# Reading an antibody interface on a helix-turn-helix regulator

The starting design was an antibody Fv that could not be placed with confidence on its target, a helix-turn-helix transcriptional regulator from Campylobacterales. Every structure and binding outcome here was computed, not measured.

Target sequence: MNLSLIVGCKNHMKNLTPDELYKIIGQNVAKYRKEKGLSQLDLSLAMGYKSVSVVSGAEIYYNGKHFNLEHLLKISQILNIEISEFLKP

Starting design: VH: EVQLVQSGAEVKKPGESLKISCKGSGYTFTDYSIGWVRQMPGKGLEWMGMIDLEDSKTYYSEKFKVQVTISADKSISTAYLQWSSLKASDTAMYYCARGAESYGYAYGYWGQGTLVTVSS VL: DIVMTQTPLSLSVTPGQPASISCRSSQSHVGPYAMPILHWYLQKPGQSPQLLIYEEKFRASGVPDRFSGSGSGTDFTLKISRVEAEDVGVYYCMQLLEMIYTFGQGTKVEIK

Modelled complex:
Amino acid sequence: MNLSLIVGCKNHMKNLTPDELYKIIGQNVAKYRKEKGLSQLDLSLAMGYKSVSVVSGAEIYYNGKHFNLEHLLKISQILNIEISEFLKP
Amino acid sequence: EVQLVQSGAEVKKPGESLKISCKGSGYTFTDYSIGWVRQMPGKGLEWMGMIDLEDSKTYYSEKFKVQVTISADKSISTAYLQWSSLKASDTAMYYCARGAESYGYAYGYWGQGTLVTVSS
Amino acid sequence: DIVMTQTPLSLSVTPGQPASISCRSSQSHVGPYAMPILHWYLQKPGQSPQLLIYEEKFRASGVPDRFSGSGSGTDFTLKISRVEAEDVGVYYCMQLLEMIYTFGQGTKVEIK
Repeated sequence: MNLSLIVGCKNHMKNLTPDELYKIIGQNVAKYRKEKGLSQLDLSLAMGYKSVSVVSGAEIYYNGKHFNLEHLLKISQILNIEISEFLKP
Repeated sequence: EVQLVQSGAEVKKPGESLKISCKGSGYTFTDYSIGWVRQMPGKGLEWMGMIDLEDSKTYYSEKFKVQVTISADKSISTAYLQWSSLKASDTAMYYCARGAESYGYAYGYWGQGTLVTVSS
Repeated sequence: DIVMTQTPLSLSVTPGQPASISCRSSQSHVGPYAMPILHWYLQKPGQSPQLLIYEEKFRASGVPDRFSGSGSGTDFTLKISRVEAEDVGVYYCMQLLEMIYTFGQGTKVEIK
């Protein structure tokens, strides 16, 4: 292609805003959670929370709610999914 | 026991204002959202909008955004749906419903409905 | 604007036979969107709507296991493995996307 690709692999995130990235992360968490047969409450309890609100809001980007890195690490371990999978468009 | 109790049926004329209510009980009112749903005679359900009672933010269907106002009085656990000037086409059943985070914000609890009739 | 399309709009079923209702979203694939969520409701004659299925496939409390939901993306299905007289009413899908809820037109289920 051109010399701009020499640095490495194509960066699929180059033009994403933070809001768009958080929406992608929420979609991916929901996808893998459902594939594992977990409700939002099941996942929240496995993460050590007493209520669903962290998962439910972050999955749909409710009022700007999103998963942080500590959340994604826990979810990665619970679902046995590489943390990088949550970032893929 | 979670309950949503709506105000009684209304008979109005075109051009009149109206405010109907939905009172929640048996739960912490400010932890949930209240949505409003219209059902015209013989027709399906239409989502009108909602209020998030934690922060009082409102969200509206594009169709209803300038038609109605959604509000709440947290001190009496009551949400409202309000028209400044009714039209005959506003004749319908109006439901309130509570959005439950634990079920993907599905409406798990519904009011009994308020029938609004607007006729000349 | 998102449109949710249900098929069929009317269904007449012999008791004990299966029924299947389809729901399709007009959602665009341009750019990332927040996670859409799909729910199913039943409105029995003369009653307020009631939740049947949340998040595409999970049954609400008290809903019999003859009801099941499936689908992803833009195409979703509600199935009733054996229709009973108490299942009569109008079934609605409803999508939540970007804080906006959208109902389908409804599918009327009758016993013949």

HC and LC mark the binder's heavy and light chains, each numbered sequentially. Each design was made from the parent, the best design up to that point, and compared with it.

## The CDR-H2 and CDR-L1 loops

The model suggested that HC D55S + LC Y33F left affinity lower than before. The swaps removed a charge from CDR-H2 and a hydroxyl from CDR-L1, but neither design had a reliable pose to explain the drop.

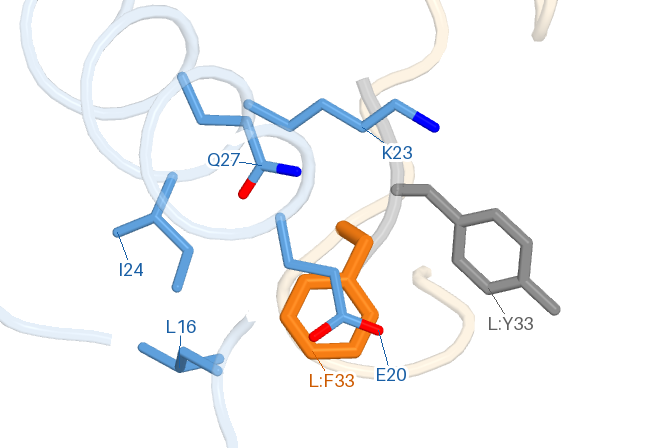
LC Y33F is shown with the old side chain gray, the new one orange, and target L16, E20, K23, I24 and Q27 blue. Dashes in these pictures mark polar contacts in a single prediction; the text follows the consensus of the predictions, so the two can differ.

When we introduced LC M35Q, we saw tighter predicted binding. A credible pose emerged, with the CDR-L1 glutamine against target Q27 and A30, where an amide may have suited the partly polar helix surface. This design became the parent.

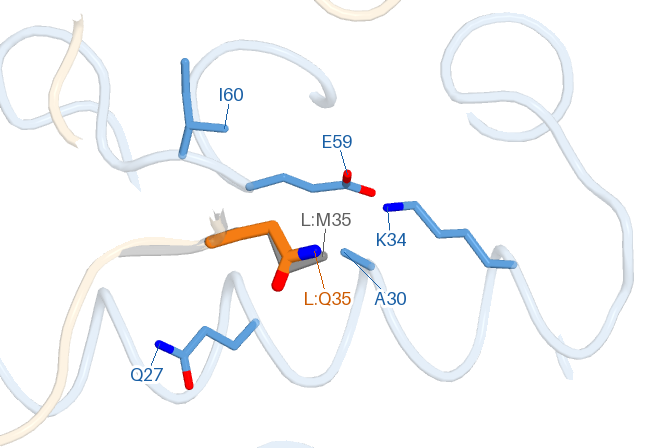
LC M35Q is shown with target Q27, A30, K34, E59 and I60.

## CDR-H3 and the surrounding loops

Applied to the parent, HC Y105N + LC Q35M strongly favored predicted binding. In CDR-H3, asparagine kept the tyrosine's contacts with target S56 and I60 and added a hydrogen bond to the S56 backbone. The pose shifted, and the restored methionine's backbone bonded to target Q27. This new parent differed from the start only by HC Y105N, so that swap accounted for the gain over the start.

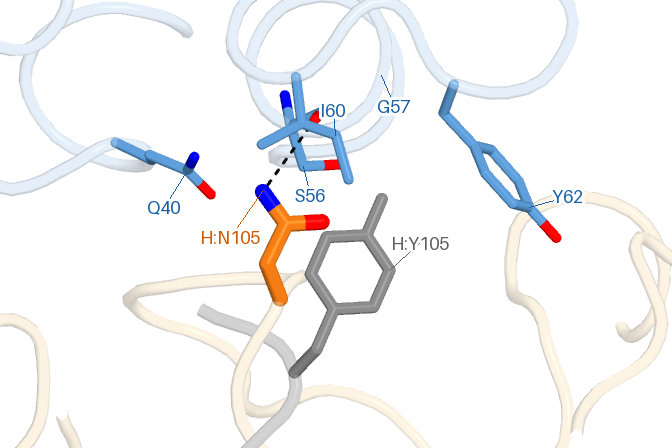
HC Y105N is shown with target Q40, S56, I60 and Y62.

HC S102Q + Y103S + N105Y made the Fv bind better in the model. HC Q102 kept the backbone-to-backbone hydrogen bonds with target Q40 and L41, while HC S103 only grazed Q40, where tyrosine had packed. HC Y105 gave up the bond to target S56, but HC D52, D55 and Y59 gained hydrogen bonds to target Y62. Less bulk at HC 103 may have let the loops settle, though no swap was isolated. All three were carried forward.

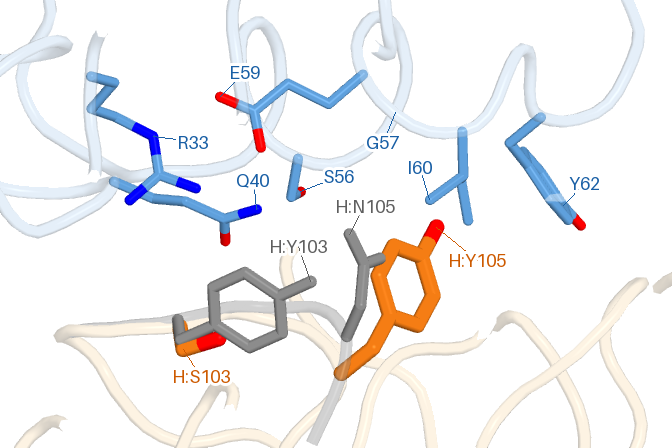
HC N105Y and Y103S are shown with target Q40, S56, E59, I60 and Y62.

It seemed from the prediction that LC K57L + F58R left affinity far lower. The CDR-L2 lysine had lain against target K34 and bonded to its backbone, whereas leucine, with no side-chain donor, made no lasting contact. Arginine bonded to the backbones of target K34 and G37 but lost the ring's packing on K34, apparently a poor trade overall.

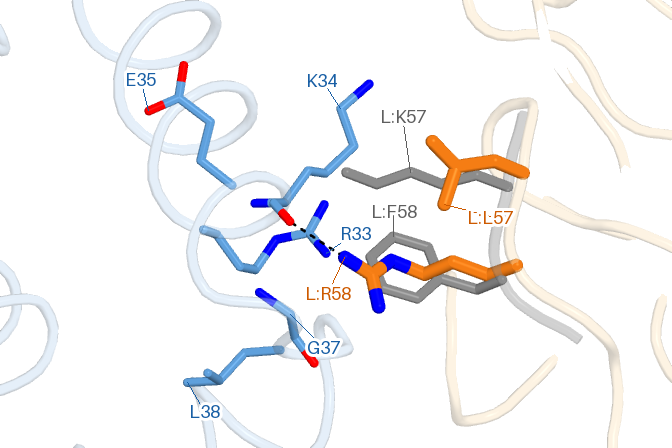
LC K57L and F58R are shown with target K34, G37 and L38.

The model suggested that HC Y59M + HC Y105Q + LC M35Y lowered affinity. HC M59 only brushed target N63, and the hydrogen bonds from HC 52, 55 and 59 to target Y62 disappeared. HC Q105 bonded to target S56, while LC Y35 kept target Q27 but lost A30. The disrupted Y62 network was a plausible cause.

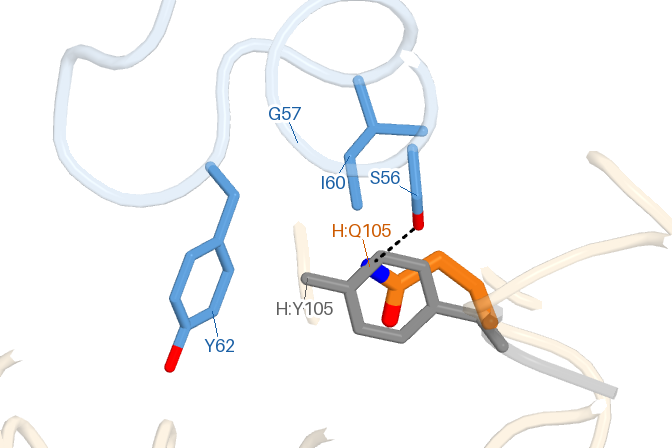
HC Y105Q is shown with target S56, G57, I60 and Y62.

When we introduced HC S103K, we saw much looser predicted binding. Serine had only skimmed target Q40 and V52, and with lysine the Fv had no dependable placement. A long, positively charged side chain may have been hard to accommodate there.

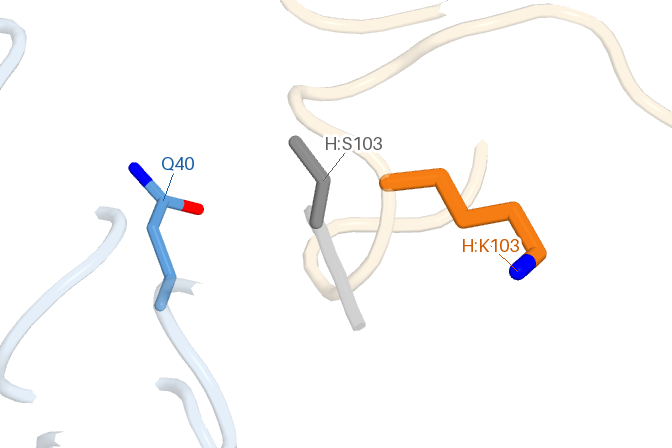
HC S103K is shown with target Q40.

Applied to the parent, HC Q102H + S103D disfavored predicted binding. Histidine rested on target S39 and aspartate on target Q40, but the backbone bond from HC 102 to target L41 was lost. The added packing apparently did not make up for it.

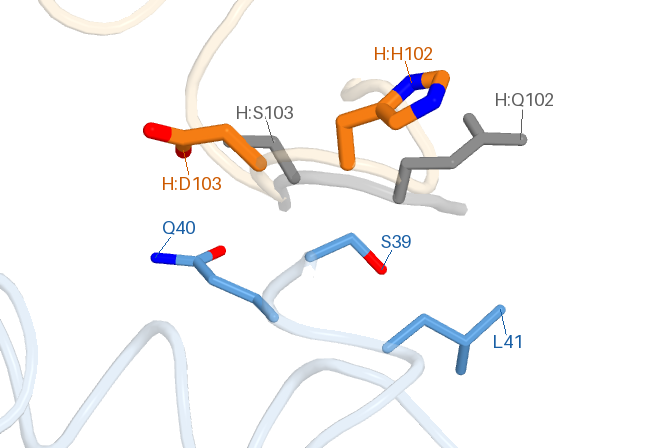
HC Q102H and S103D are shown with target S39, Q40 and L41.

## Around the target's Y62 loop and Q27 helix

HC D52R + HC G104S + LC E55Q made the Fv bind far worse in the model. In the parent, HC D52 had bonded to target Y62, the HC G104 backbone to target Q40, and LC E55 had formed a salt bridge with target R33. Glutamine could not supply that charge, but without a trustworthy pose the cause stayed unresolved.

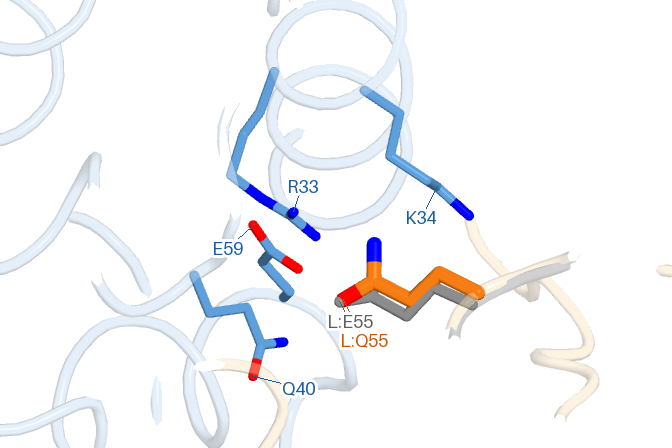
LC E55Q is laid onto the parent's pose, with target R33, K34, Q40 and E59.

It seemed that HC E54Y + HC G104Y + LC Y33R left computed affinity far lower. HC 54 lost its salt bridge to target K65. LC Y33 had spread across target L16, E20, K23 and I24, whereas arginine reached only E20. HC Y104 added packing on target V52 and S56, but its bulk may have displaced HC Q102, whose backbone bonds vanished.

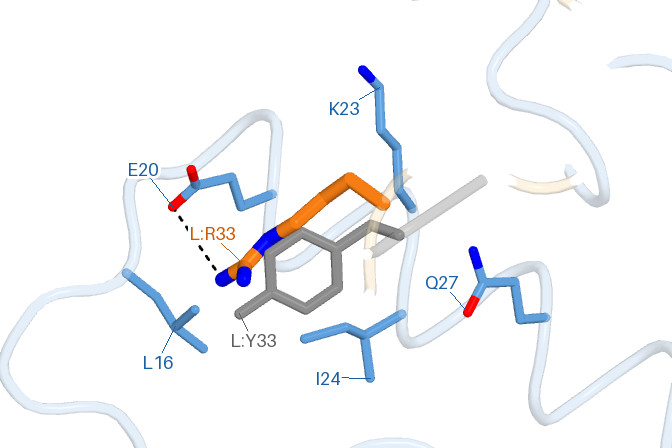
LC Y33R is shown with target L16, E20, K23, I24 and Q27.

The model suggested that HC D55G + LC A34V left affinity much lower than before. The aspartate had hydrogen-bonded to target Y62 and N63, while the alanine had scarcely met target Q27. No convincing pose remained, perhaps because glycine had no side chain to make those bonds.

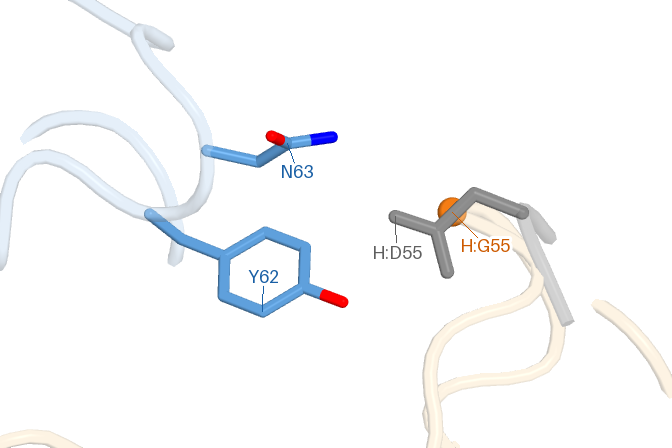
HC D55G is laid onto the parent's pose, with target Y62 and N63.

When we introduced HC D52S + HC D55I + LC Y33T, we saw far looser predicted binding. Serine preserved the bond to target Y62, but isoleucine merely leaned on target N63 where aspartate had made hydrogen bonds. Threonine lost the tyrosine's hydrophobic partners, target L16 and I24. Either loss could have mattered.

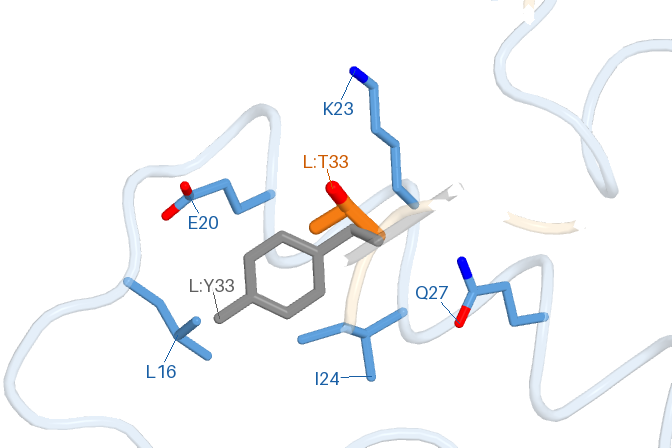
LC Y33T is shown with target L16, E20, K23, I24 and Q27.

Applied alone to the parent, HC Q102H disfavored predicted binding. The backbone bond to target Q40 survived, while that to L41 again disappeared. A side chain can influence where its own backbone sits, and histidine probably fitted this pairing less well.

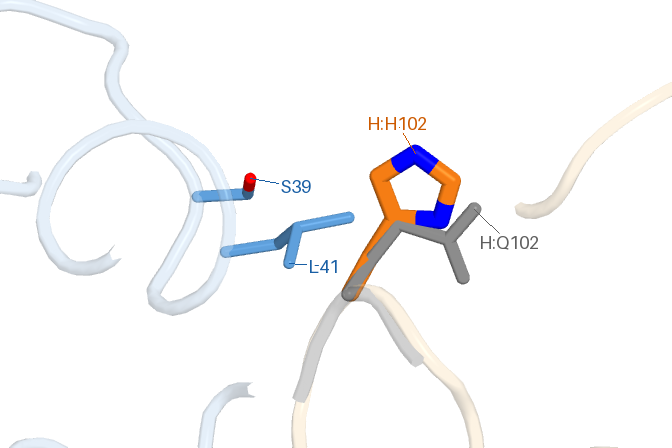
HC Q102H is shown with target S39 and L41.

HC D55G by itself made the Fv bind far worse in the model. Glycine lost hold of target Y62 and N63, and neighboring HC K57 and Y59 lost their hydrogen bonds to that loop too. The aspartate therefore appeared to help organize CDR-H2.

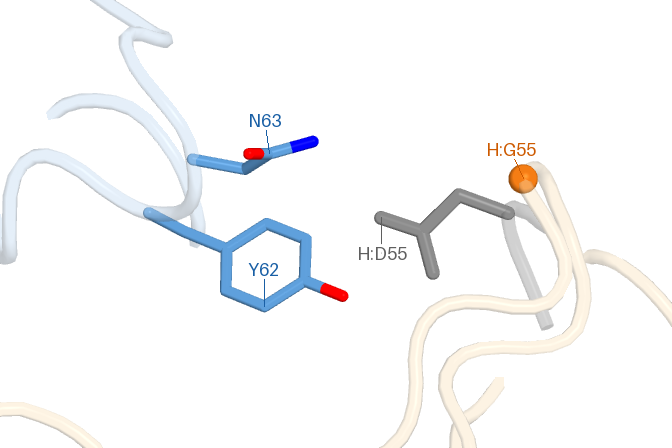
HC D55G is shown with target Y62 and N63.

It seemed that LC Y33F left predicted affinity about where it was. Phenylalanine lost target K23 but still covered L16, E20 and I24 and kept the backbone bond to Q27, suggesting that the ring mattered more than the hydroxyl. The parent retained its tyrosine.

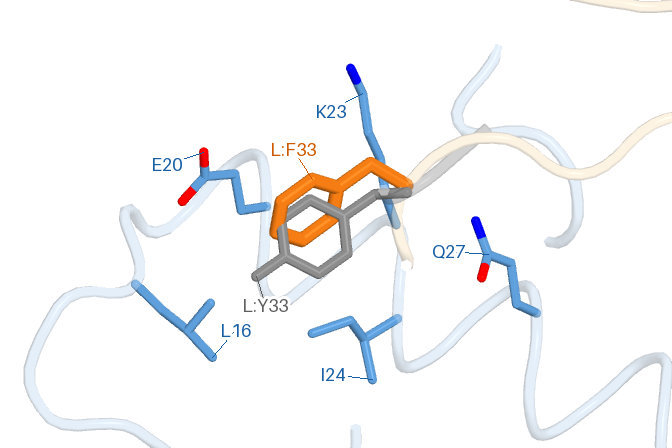
LC Y33F is shown with target L16, E20, K23, I24 and Q27.

The model suggested that HC D52L + G99E left affinity higher than before. Leucine gave up a hydrogen bond to target Y62 but still lay against it, a reasonable hydrophobic match for the ring. Elsewhere, HC Y105 gained hydrogen bonds to target Q40, E59 and the S56 backbone. HC 99, in CDR-H3, had no stable target contact before or after, so contacts did not explain its role. Neither swap could be credited alone, and both were kept.

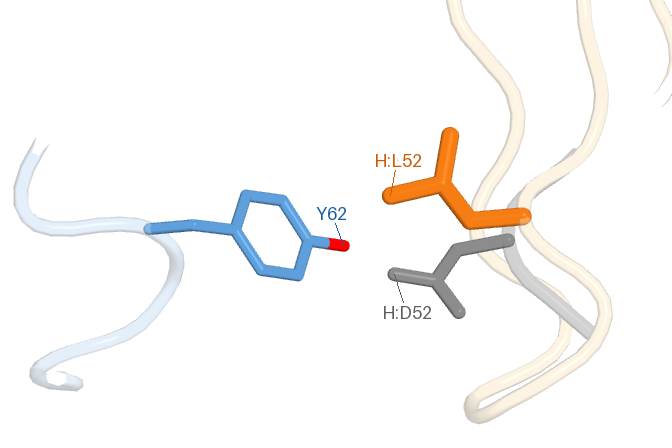
HC D52L is shown with target Y62.

## The assembled interface

The best design overall carried HC D52L + G99E + S102Q + Y103S and the original LC. Its interface was confidently modelled, and its predicted binding was far better than the start's.

Final design: VH: EVQLVQSGAEVKKPGESLKISCKGSGYTFTDYSIGWVRQMPGKGLEWMGMILLEDSKTYYSEKFKVQVTISADKSISTAYLQWSSLKASDTAMYYCAREAEQSGYAYGYWGQGTLVTVSS VL: DIVMTQTPLSLSVTPGQPASISCRSSQSHVGPYAMPILHWYLQKPGQSPQLLIYEEKFRASGVPDRFSGSGSGTDFTLKISRVEAEDVGVYYCMQLLEMIYTFGQGTKVEIK

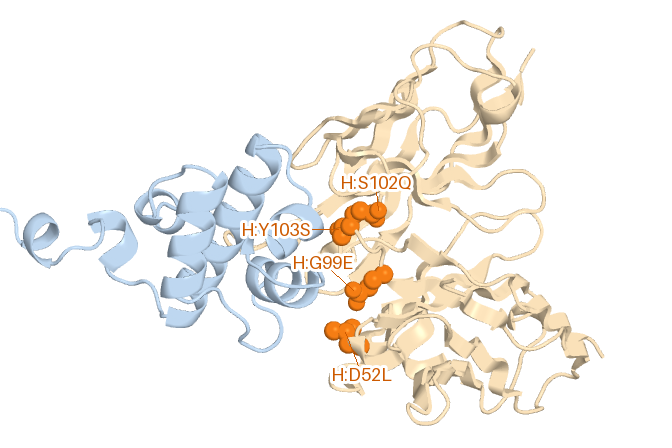
The final complex is shown with the target pale blue, the binder pale orange, and side chains that differ from the start as orange spheres.

At the target's Y62 loop, the predictions favored hydrogen bonding from aspartate at HC 55 and tyrosine at HC 59, with HC E54 facing target K65. Leucine suited HC 52, at least alongside HC E99. At target Q40 and L41, they favored backbone pairing, with glutamine over histidine at HC 102 and small residues at HC 103 and 104. Either tyrosine or asparagine served at HC 105, depending on its neighbors.

On the LC, the favored designs kept an aromatic ring at position 33 over target L16 and I24, acidic LC E55 and E56 opposite target R33 and K34, and LC K57 and F58 against target K34. The clearest things to avoid were glycine at HC 55 and lysine at HC 103, each enough alone to cut predicted binding sharply.